Fitting an antibody to an AlpA family regulator

An arginine on a loop offers a long, positively charged side chain at one end of our binding site. Beside the loop runs a helix whose face mixes small alanines with acidic residues. The target is an AlpA family transcriptional regulator from an unclassified Acidovorax, possibly just one domain of it, and the binder is an antibody Fv. Every structure and outcome here is a computed prediction, with no binding measurements behind it.

Target sequence: MHASSAIEASGTRILRLPDTLKKTGLSKSGIYQRIRARTFPQPVRLGARAVGFVEREVDAFLSELMAKRTHAEGAKR

Starting design: VH: QVQLVQSGAEVKKPGESLKISCKGSGYNFTNYYIGWVRQKPGKGLEWVGIILAKVDYIRYSPSFQGLVTFSADKSSSTAYLQWSSLQASDTAIYYCARAIPGTPSRAMDVWGQGTTVTVSS VL: QSVLTQPPSASGTPGQRVTISCSGGSSDIGNADVNWYQQLPATAPKLLIYNNNKRPSGVSDRFSGSKSGTSASLAISGLQSVDEADYFCAAGRFFGSRHLFGGGTKLTVL

Co-folded model of the target and the binder:
Amino acid sequence: MHASSAIEASGTRILRLPDTLKKTGLSKSGIYQRIRARTFPQPVRLGARAVGFVEREVDAFLSELMAKRTHAEGAKR
Amino acid sequence: QVQLVQSGAEVKKPGESLKISCKGSGYNFTNYYIGWVRQKPGKGLEWVGIILAKVDYIRYSPSFQGLVTFSADKSSSTAYLQWSSLQASDTAIYYCARAIPGTPSRAMDVWGQGTTVTVSS
Amino acid sequence: QSVLTQPPSASGTPGQRVTISCSGGSSDIGNADVNWYQQLPATAPKLLIYNNNKRPSGVSDRFSGSKSGTSASLAISGLQSVDEADYFCAAGRFFGSRHLFGGGTKLTVL
């Protein structure tokens, strides 16, 4: 009953780690440091040794980074 | 001026549906989380959940999962909180608030004035 | 279910320094940043402190926050009658545990 398995969510997509690295531009160690600090989406289990990331959550992370920059620029005026 | 303006007070009966609104202005609405917070009469603040309209990302507090629905209209810069079947225990003031981007604690820097919802038979 | 603990009331006289505590478990506060909100009578909450000790623009430097271990504190120096309000702490993590509020502290200025 994880968010990644939501039946009604149109466009739900799970990214494996390589695609997550490519999409975010972060290193593997950078992602796992953020997972431990809870500043990046937690992985979902796909199998006994397989994990992935909900793409919508990764997109929210990226949107937050862009919004942080824009918000800080407004504050400097 | 950054503002959140909420829809007016509601008086409802148990079992009725309700959709209340929160309209943002003076900033790029879809780039910011909107949080919903409940305050029952004489009580403290309770987190209901958050929405990020840009990517349709929604997270409910466990206490509200399945009881409410969030939505947003990006073109009108408006977030919505909705019940399919109100209960008397839903009587409260409901606030929407904007989160500061990139704050781990999701600090809410701009608040709507609140919408008072009264549910009584 | 975790709730952040605040004293239900606090008081002081004009000019004094008052502190309001907020405590929780290690998973609630110890690993999270703390915010503080002021709620004047019949009004929406207002952010006073975020990320433990940061003040938003427009908030008086009479307000300060700190965090140590599983406890956080809001300090109000130079107490004024306009500071009479309810004060709430809140804690959460960006993609972690749920956002929690304290029960609130009613501050009376004597």
């Amino acid at each position: 009953m994880h968010a990644s398995s939501a039946i009604e969510a149109s466009g739900t997509r799970i990214l494996r780690l390589p695609d997550t690295l490519k999409k975010t531009g972060l290193s593997k160690s950078g992602i796992y440091q953020r997972i431990r600090a809870r500043t990046f989406p937690q992985p979902v289990r796909l199998g006994a040794r397989a994990v992935g990331f909900v793409e919508r959550e990764v997109d929210a992370f990226l949107s937050e980074l862009m919004a942080k920059r824009t918000h800080a620029e407004g504050a400097k005026r | 001026q950054v503002q959140l303006v909420q829809s007016g007070a509601e008086v409802k009966k148990p079992g009725e549906s309700l959709k209340i609104s929160c309209k943002g202005s003076g900033y790029n609405f879809t780039n910011y989380y909107i949080g919903w917070v409940r305050q029952k009469p004489g009580k403290g603040l309770e987190w209901v959940g958050i929405i990020l309209a840009k990517v349709d990302y929604i997270r409910y507090s466990p206490s509200f999962q399945g009881l409410v629905t969030f939505s947003a209209d990006k073109s009108s810069s408006t977030a919505y909180l909705q019940w399919s079947s109100l209960q008397a225990s839903d009587t409260a003031i409901y606030y929407c608030a904007r989160a500061i981007p990139g704050t781990p604690s999701r600090a809410m820097d701009v608040w709507g004035q609140g919408t008072t919802v009264t549910v009584s038979s | 279910q975790s709730v952040l603990t605040q004293p239900p009331s606090a008081s002081g006289t004009p000019g004094q320094r008052v502190t309001i505590s907020c405590s929780g478990g290690s998973s609630d506060i110890g690993n999270a940043d703390v915010n503080w909100y002021q709620q004047l009578p019949a009004t929406a909450p207002k952010l006073l402190i975020y990320n433990n000790n940061k003040r938003p623009s427009g908030v008086s430097d009479r307000f300060s926050g700190s965090k140590s271990g599983t406890s956080a504190s809001l300090a109000i120096s130079g107490l004024q009658s306009v500071d009479e309000a309810d004060y709430f702490c809140a804690a959460g993590r960006f993609f972690g545990s749920r956002h929690l509020f304290g029960g609130g502290t009613k501050l009376t200025v004597l």

H: marks the antibody's heavy chain and L: its light chain, while target residues have no prefix. Numbering is sequential along each chain. Each variant is built on and compared with the template, the best design so far.

Problem: H:Leu52, in CDR-H2, rests on Ala60, and L:Asn52 has no steady target contact. What happens with H:p.Leu52Phe and L:p.Asn52Asp?

Solution: The variant ranks lower. The phenylalanine reaches Ser63 as well as Ala60, and the aspartate stays clear of the target. The ring may be too bulky here, though either change could be responsible.

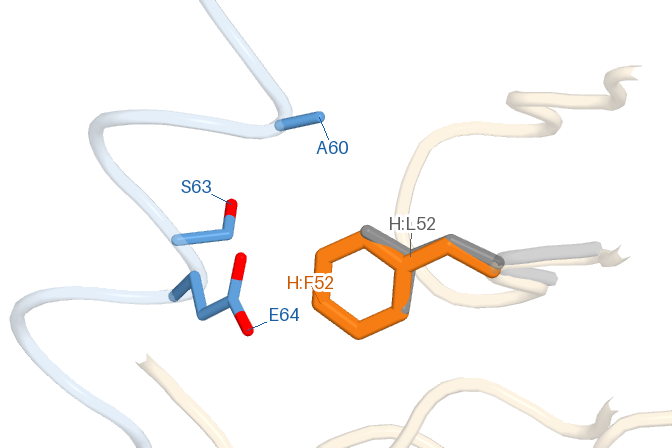
H:p.Leu52Phe near Ala60, Ser63 and Glu64, with the old side chain gray, the new one orange and target residues blue. These views use one predicted model apiece and draw its polar contacts as dashes; the description keeps to bonds found in a majority of the models.

Problem: H:Tyr33, in CDR-H1, lies against Glu64. How does H:p.Tyr33Met fare?

Solution: The modelled interface improves, and this becomes the template. Methionine keeps the same partner, so the contacts alone don't explain the gain. A flexible chain may settle against the glutamate's carbon stem more easily than a rigid ring.

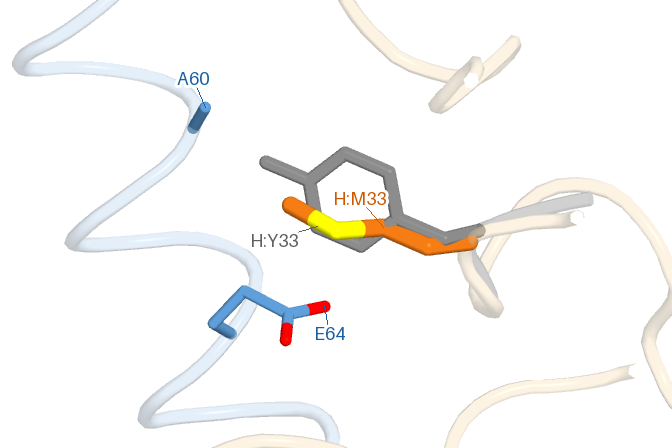
H:p.Tyr33Met beside Ala60 and Glu64.

Problem: H:p.Leu52Ile moves the branch point of the side chain resting on Ala60. Does that matter?

Solution: The change is predicted to be harmless but no help, so the template stays. Isoleucine touches Ala60 and Glu64, and H:Asn31 gains hydrogen bonds to Ser63. However, H:Met33 loses Glu64, H:Val55 loses Ala60 and H:Asp56 loses Arg56. The gains and losses seem to cancel.

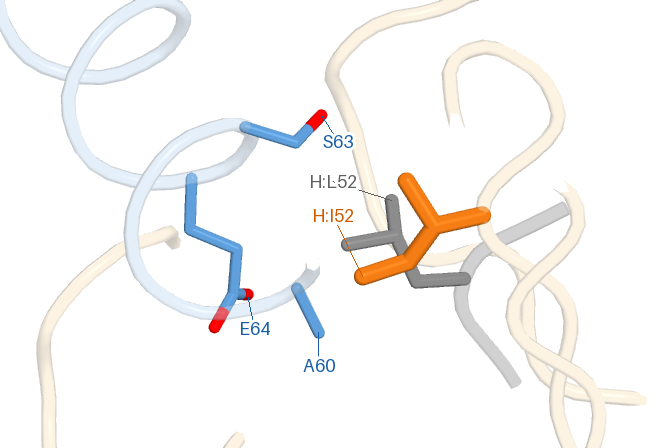
H:p.Leu52Ile with Ala60, Ser63 and Glu64.

Problem: H:Val55 sits on Asp59 and Ala60, while L:Gly96, in CDR-L3, just grazes Arg38. What do H:p.Val55Ile and L:p.Gly96Arg do?

Solution: The variant ranks about level with the template, which is retained. The pose shifts, with isoleucine keeping both partners and adding a backbone hydrogen bond to Arg56, while the arginine only brushes Gln42. H:Gly102 loses its backbone hydrogen bond to Glu64, so this looks like another even trade.

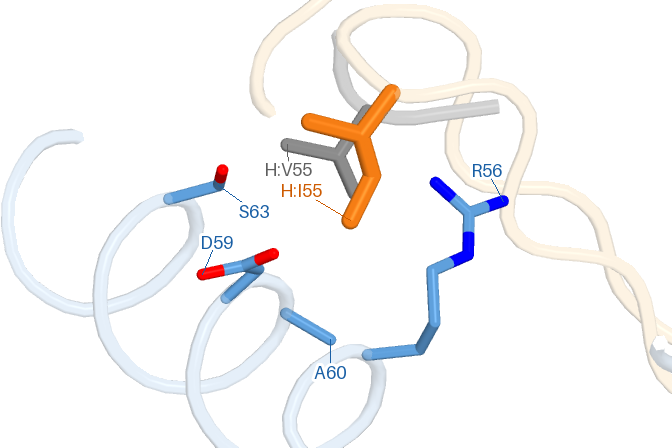
H:p.Val55Ile near Arg56, Asp59 and Ala60, with the old binder laid onto the new pose.

Problem: H:Asn28 has no lasting contact, and L:Phe94 spans Thr39 and Glu64. What follows from H:p.Asn28Thr with L:p.Phe94Ile?

Solution: This variant is more likely to bind, by the model, and both changes are carried forward. The threonine stays off the target, while isoleucine keeps Glu64 and lets go of Thr39. A smaller hydrophobic group may fit better between loop and helix, but the pair does not separate the two effects.

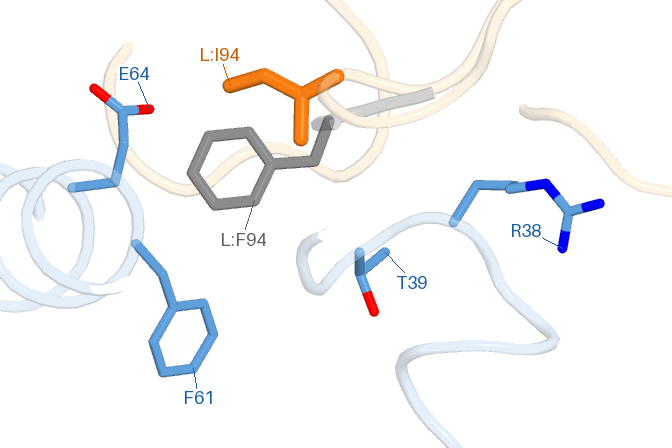
L:p.Phe94Ile among Arg38, Thr39, Phe61 and Glu64.

Problem: H:Asn31 skims Glu64 and Ala67. L:Phe95 nestles against Thr39, Phe40, Pro41, Ala60 and Phe61, its backbone hydrogen-bonded to that of Arg38. How do H:p.Asn31Ala and L:p.Phe95Ile perform?

Solution: The modelled interface deteriorates. Alanine still skims Ala67, but isoleucine touches only Glu57 and Ala60, losing the loop and the hydrogen bond. Leaving that largely hydrophobic pocket is the likelier cause.

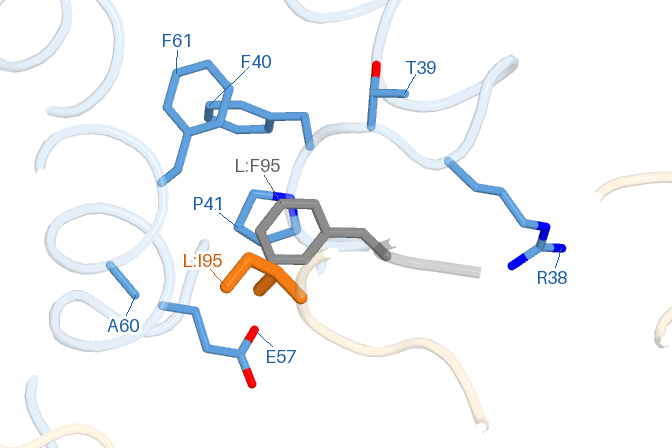
L:p.Phe95Ile with loop residues Arg38 to Pro41, plus Glu57, Ala60 and Phe61.

Problem: What if L:p.Phe95Leu replaces the same pocket residue, while L:p.Gly96Gln adds a side chain where glycine grazes Arg38?

Solution: Together they are predicted to be harmful. Leucine holds only Phe40, and glutamine lies against Arg38 and Gln42. Around Glu64, some contacts form, but the H:Gly102 hydrogen bond and the L:Ile94 contact vanish. Leucine probably cannot fill the space as a broad, flat ring does.

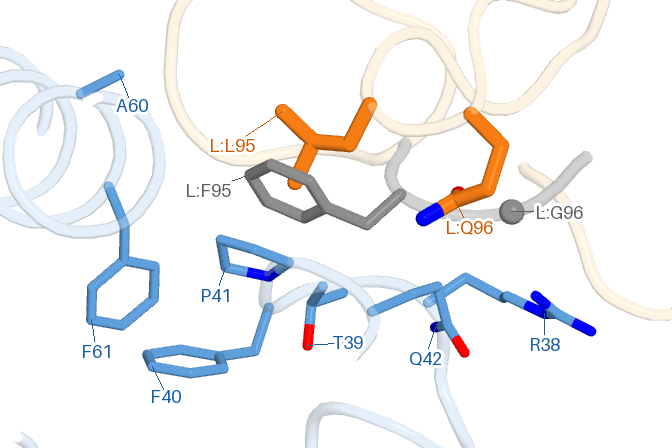
L:p.Phe95Leu and L:p.Gly96Gln with Arg38, Phe40, Gln42 and Phe61.

Problem: H:Tyr57, in CDR-H2, covers Glu57 and Ala60. What is the effect of H:p.Tyr57Ile?

Solution: It ranks far lower. Isoleucine touches Arg56 and Glu57 but no longer Ala60. Alanine's tiny side chain leaves a flat patch on the helix, which a ring presumably covers better than a short, branched group.

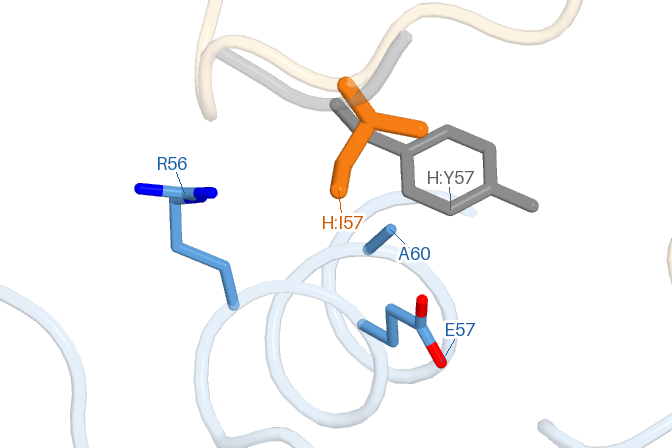
H:p.Tyr57Ile beside Arg56, Glu57 and Ala60.

Problem: H:p.Val55Glu puts a charge where valine meets Asp59 and Ala60. How does the interface respond?

Solution: The variant is much less likely to bind, by the model. Glutamate gains a hydrogen bond to Ser63 but sits close to Asp59, and that repulsion probably outweighs the bond. Elsewhere, L:Arg93 draws near Arg38, another pairing of like charges.

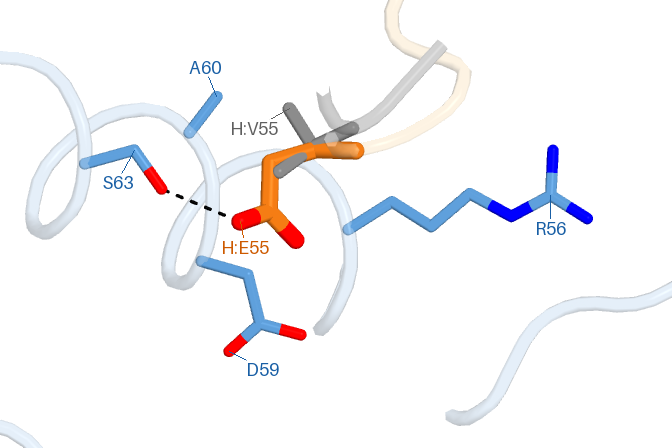
H:p.Val55Glu with Asp59, Ala60 and Ser63.

Problem: H:Met33 leans on Glu64, and H:Arg106, in CDR-H3, makes no steady contact. What comes of H:p.Met33His and H:p.Arg106Leu?

Solution: The modelled interface deteriorates sharply. Histidine hydrogen-bonds to Glu64 and the leucine stays off the target. Meanwhile H:Tyr32 loses its hydrogen bond to His71, H:Leu52 loses Ala60 and H:Val55 loses Asp59. Either change may have unsettled the heavy chain's seating along the helix.

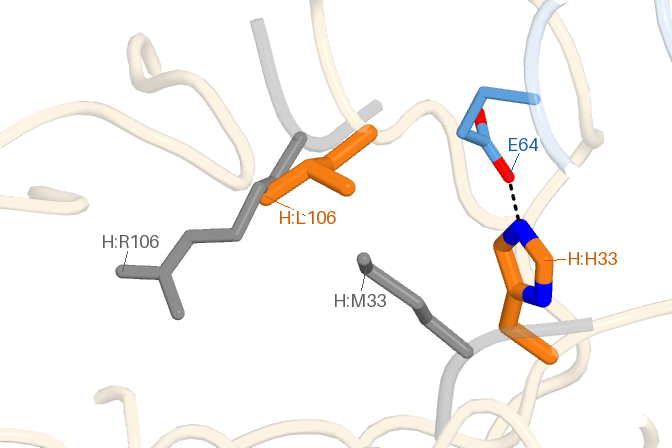
H:p.Met33His and H:p.Arg106Leu, with Glu64 drawn.

Problem: H:p.Tyr57Ala trims the side chain over Glu57 and Ala60 to a methyl group. What results?

Solution: The change is predicted to be very harmful. Alanine only brushes Arg56 and Ala60. Together with the isoleucine result, this suggests that the position needs a ring's reach and surface.

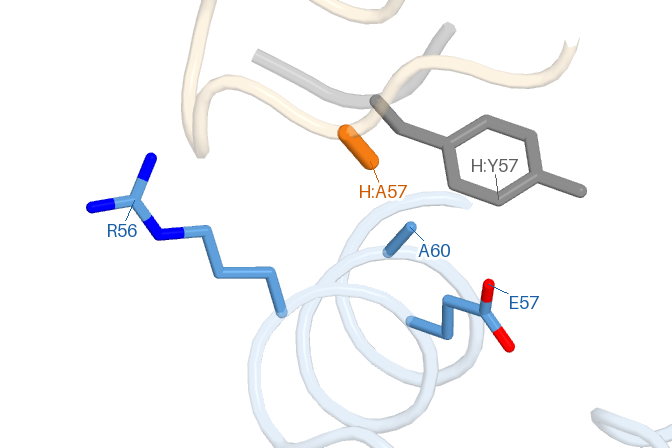
H:p.Tyr57Ala near Arg56, Glu57 and Ala60.

Problem: How does H:p.Leu52Tyr compare with the leucine on Ala60?

Solution: It ranks far below the template. Tyrosine touches Ala60, Ser63 and Glu64 and hydrogen-bonds to the backbone of Ser63. Those added contacts don't explain the drop. Perhaps the space suits only something about leucine's size, as isoleucine is.

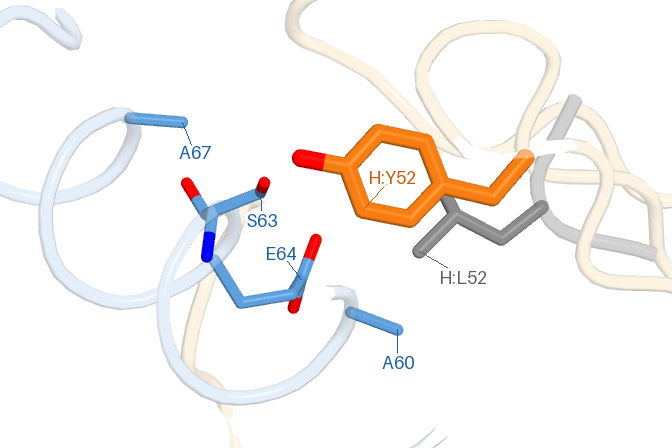
H:p.Leu52Tyr along Ala60, Ser63, Glu64 and Ala67.

Problem: H:Leu52 touches Ala60, and L:Ile94 touches Glu64. What do H:p.Leu52Phe and L:p.Ile94Phe bring?

Solution: By the model, binding becomes less likely. The heavy-chain ring spreads to Ser63 and Glu64, and the light-chain ring adds Thr39. Crowding around Glu64 is plausible, though neither change can be singled out.

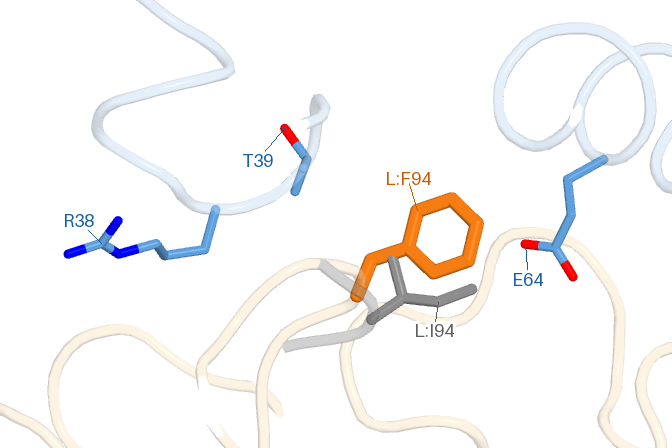
L:p.Ile94Phe with Arg38, Thr39 and Glu64.

Problem: L:Phe95 occupies the pocket by Phe40 and Phe61, and L:Gly96 skims Arg38. What about L:p.Phe95Thr with L:p.Gly96Arg?

Solution: The pair ranks lower. Threonine has no steady contact, and the arginine hydrogen-bonds to Gln42 but lies near the like-charged Arg38. H:Gly102 and L:Ile94 both lose hold of Glu64. Since this arginine was tolerated in an earlier pair, the vacated pocket is the stronger suspect.

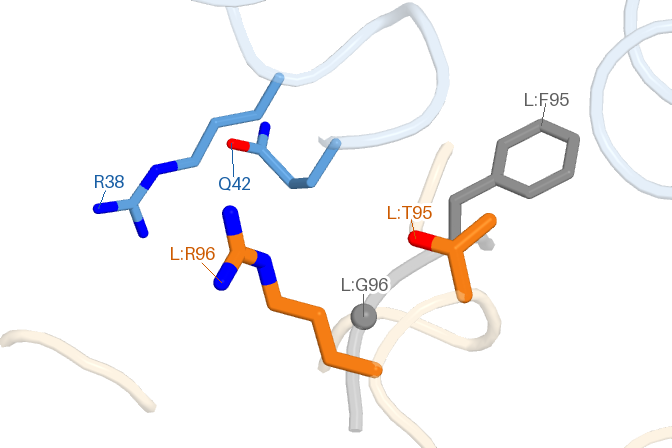
L:p.Phe95Thr and L:p.Gly96Arg near Arg38 and Gln42, with the old binder laid onto the new pose.

Problem: H:Tyr57 covers Glu57 and Ala60, while L:Asn31, in CDR-L1, has no stable partner. How do H:p.Tyr57Phe and L:p.Asn31Asp turn out?

Solution: They are predicted to be helpful, and both enter the template. Phenylalanine keeps both contacts, suggesting the hydroxyl is dispensable, and aspartate forms a salt bridge with Arg38. H:Pro104 gains Thr39, L:Phe95 gains Glu64 but loses its backbone bond to Arg38, and L:Arg93 now has its charge near Arg38. The salt bridge is an attractive explanation, but it is not tested alone.

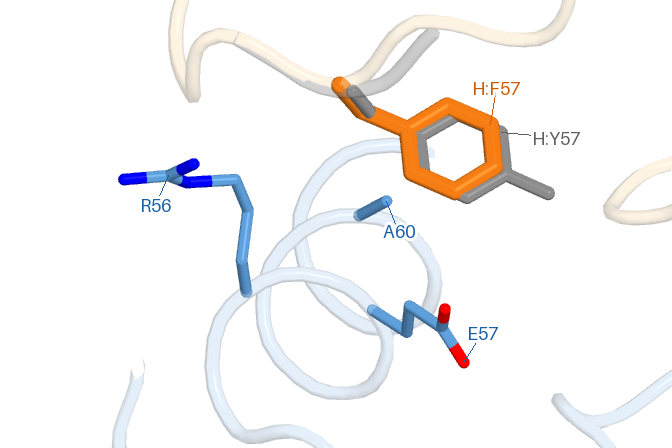
H:p.Tyr57Phe beside Arg56, Glu57 and Ala60.

Problem: L:Arg93 lies against Arg38, with their positive charges close. What does L:p.Arg93Phe do?

Solution: The modelled interface deteriorates. Phenylalanine keeps the contact and removes the like-charge pairing, so the contacts leave this result unexplained. Arginines can stack on one another, and L:Asp31 may offset their repulsion.

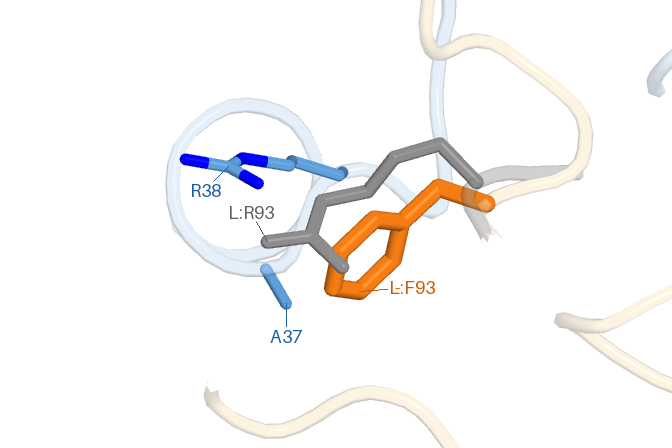
L:p.Arg93Phe with Ala37 and Arg38.

Problem: H:Leu52 rests on Ala60, and H:Pro101, in CDR-H3, meets Ala67, Lys68 and His71. How do H:p.Leu52Met and H:p.Pro101Ala fare?

Solution: The variant ranks much lower. Methionine extends to Ser63 and Glu64, while alanine keeps only Ala67. H:Tyr32 loses His71 entirely, though L:Arg93 gains a hydrogen bond to the backbone of Ala37. Proline may brace this end of the interface, but the longer methionine could share the blame.

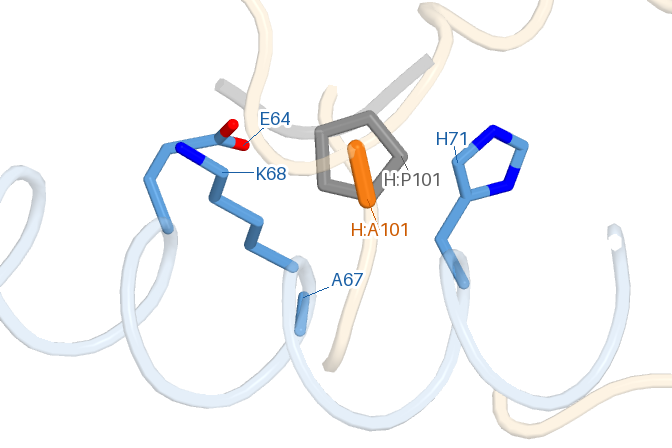
H:p.Pro101Ala with Glu64, Ala67, Lys68 and His71.

Problem: In the current template, L:Ile94 touches both Thr39 and Glu64. What does L:p.Ile94Phe do by itself?

Solution: Binding is far less likely, by the model. The ring adds Phe61, but H:Pro104 loses Thr39 and L:Phe95 loses Glu64. Its bulk seems to displace its neighbours, which supports a real role for isoleucine in the earlier gain.

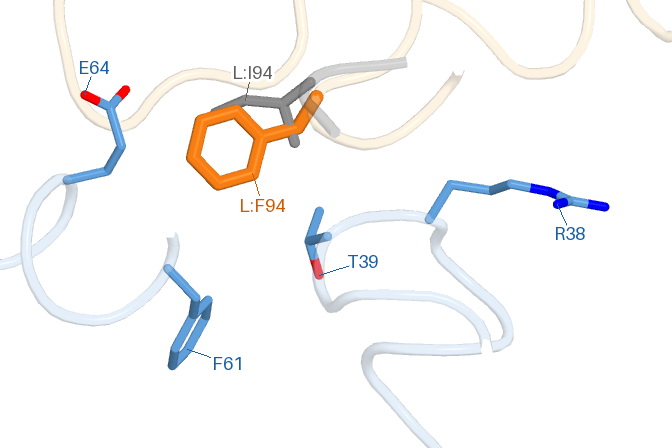
L:p.Ile94Phe among Arg38, Thr39, Phe61 and Glu64.

The best design carries H:p.Asn28Thr, H:p.Tyr33Met, H:p.Tyr57Phe, L:p.Asn31Asp and L:p.Phe94Ile. It ranks far higher than the start, and its interface is predicted with confidence.

Final design: VH: QVQLVQSGAEVKKPGESLKISCKGSGYTFTNYMIGWVRQKPGKGLEWVGIILAKVDFIRYSPSFQGLVTFSADKSSSTAYLQWSSLQASDTAIYYCARAIPGTPSRAMDVWGQGTTVTVSS VL: QSVLTQPPSASGTPGQRVTISCSGGSSDIGDADVNWYQQLPATAPKLLIYNNNKRPSGVSDRFSGSKSGTSASLAISGLQSVDEADYFCAAGRIFGSRHLFGGGTKLTVL

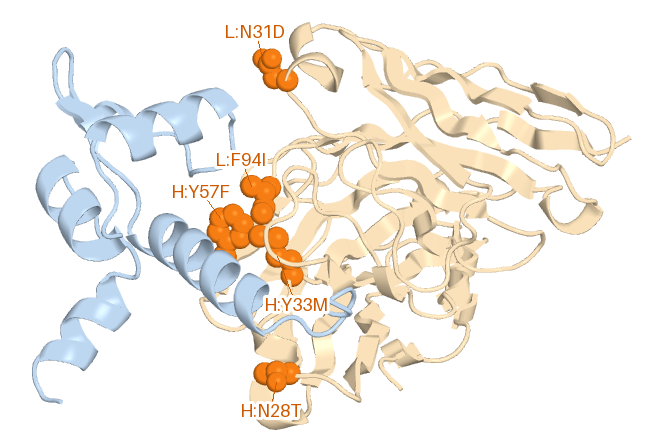
The final complex, with the target pale blue, the binder pale orange and side chains that differ from the start as orange spheres.

So what does this target want? The predictions favor aromatic rings at two places: L:Phe95 in the pocket lined by Thr39, Phe40, Pro41 and Phe61, and H:Phe57 over Glu57 and Ala60. Every variant lacking either ring ranks lower. Between and beside them, the model prefers nonaromatic hydrophobic side chains: methionine at H:33 and isoleucine at L:94 against Glu64, leucine or isoleucine at H:52 on Ala60, and valine or perhaps isoleucine at H:55.

At the edges, the favored design pairs L:Asp31 with Arg38 and keeps L:Arg93 alongside. It also has a salt bridge from H:Arg59 to Glu57 and a backbone hydrogen bond from H:Gly102 to Glu64, though neither binder residue is varied. H:Pro101 and H:Tyr32 hold the end near His71.

The predictions argue against rings at H:52 and L:94, and against an acid at H:55 next to Asp59. An extra contact or hydrogen bond is no guarantee of progress here, especially when it costs the neighbours their fit.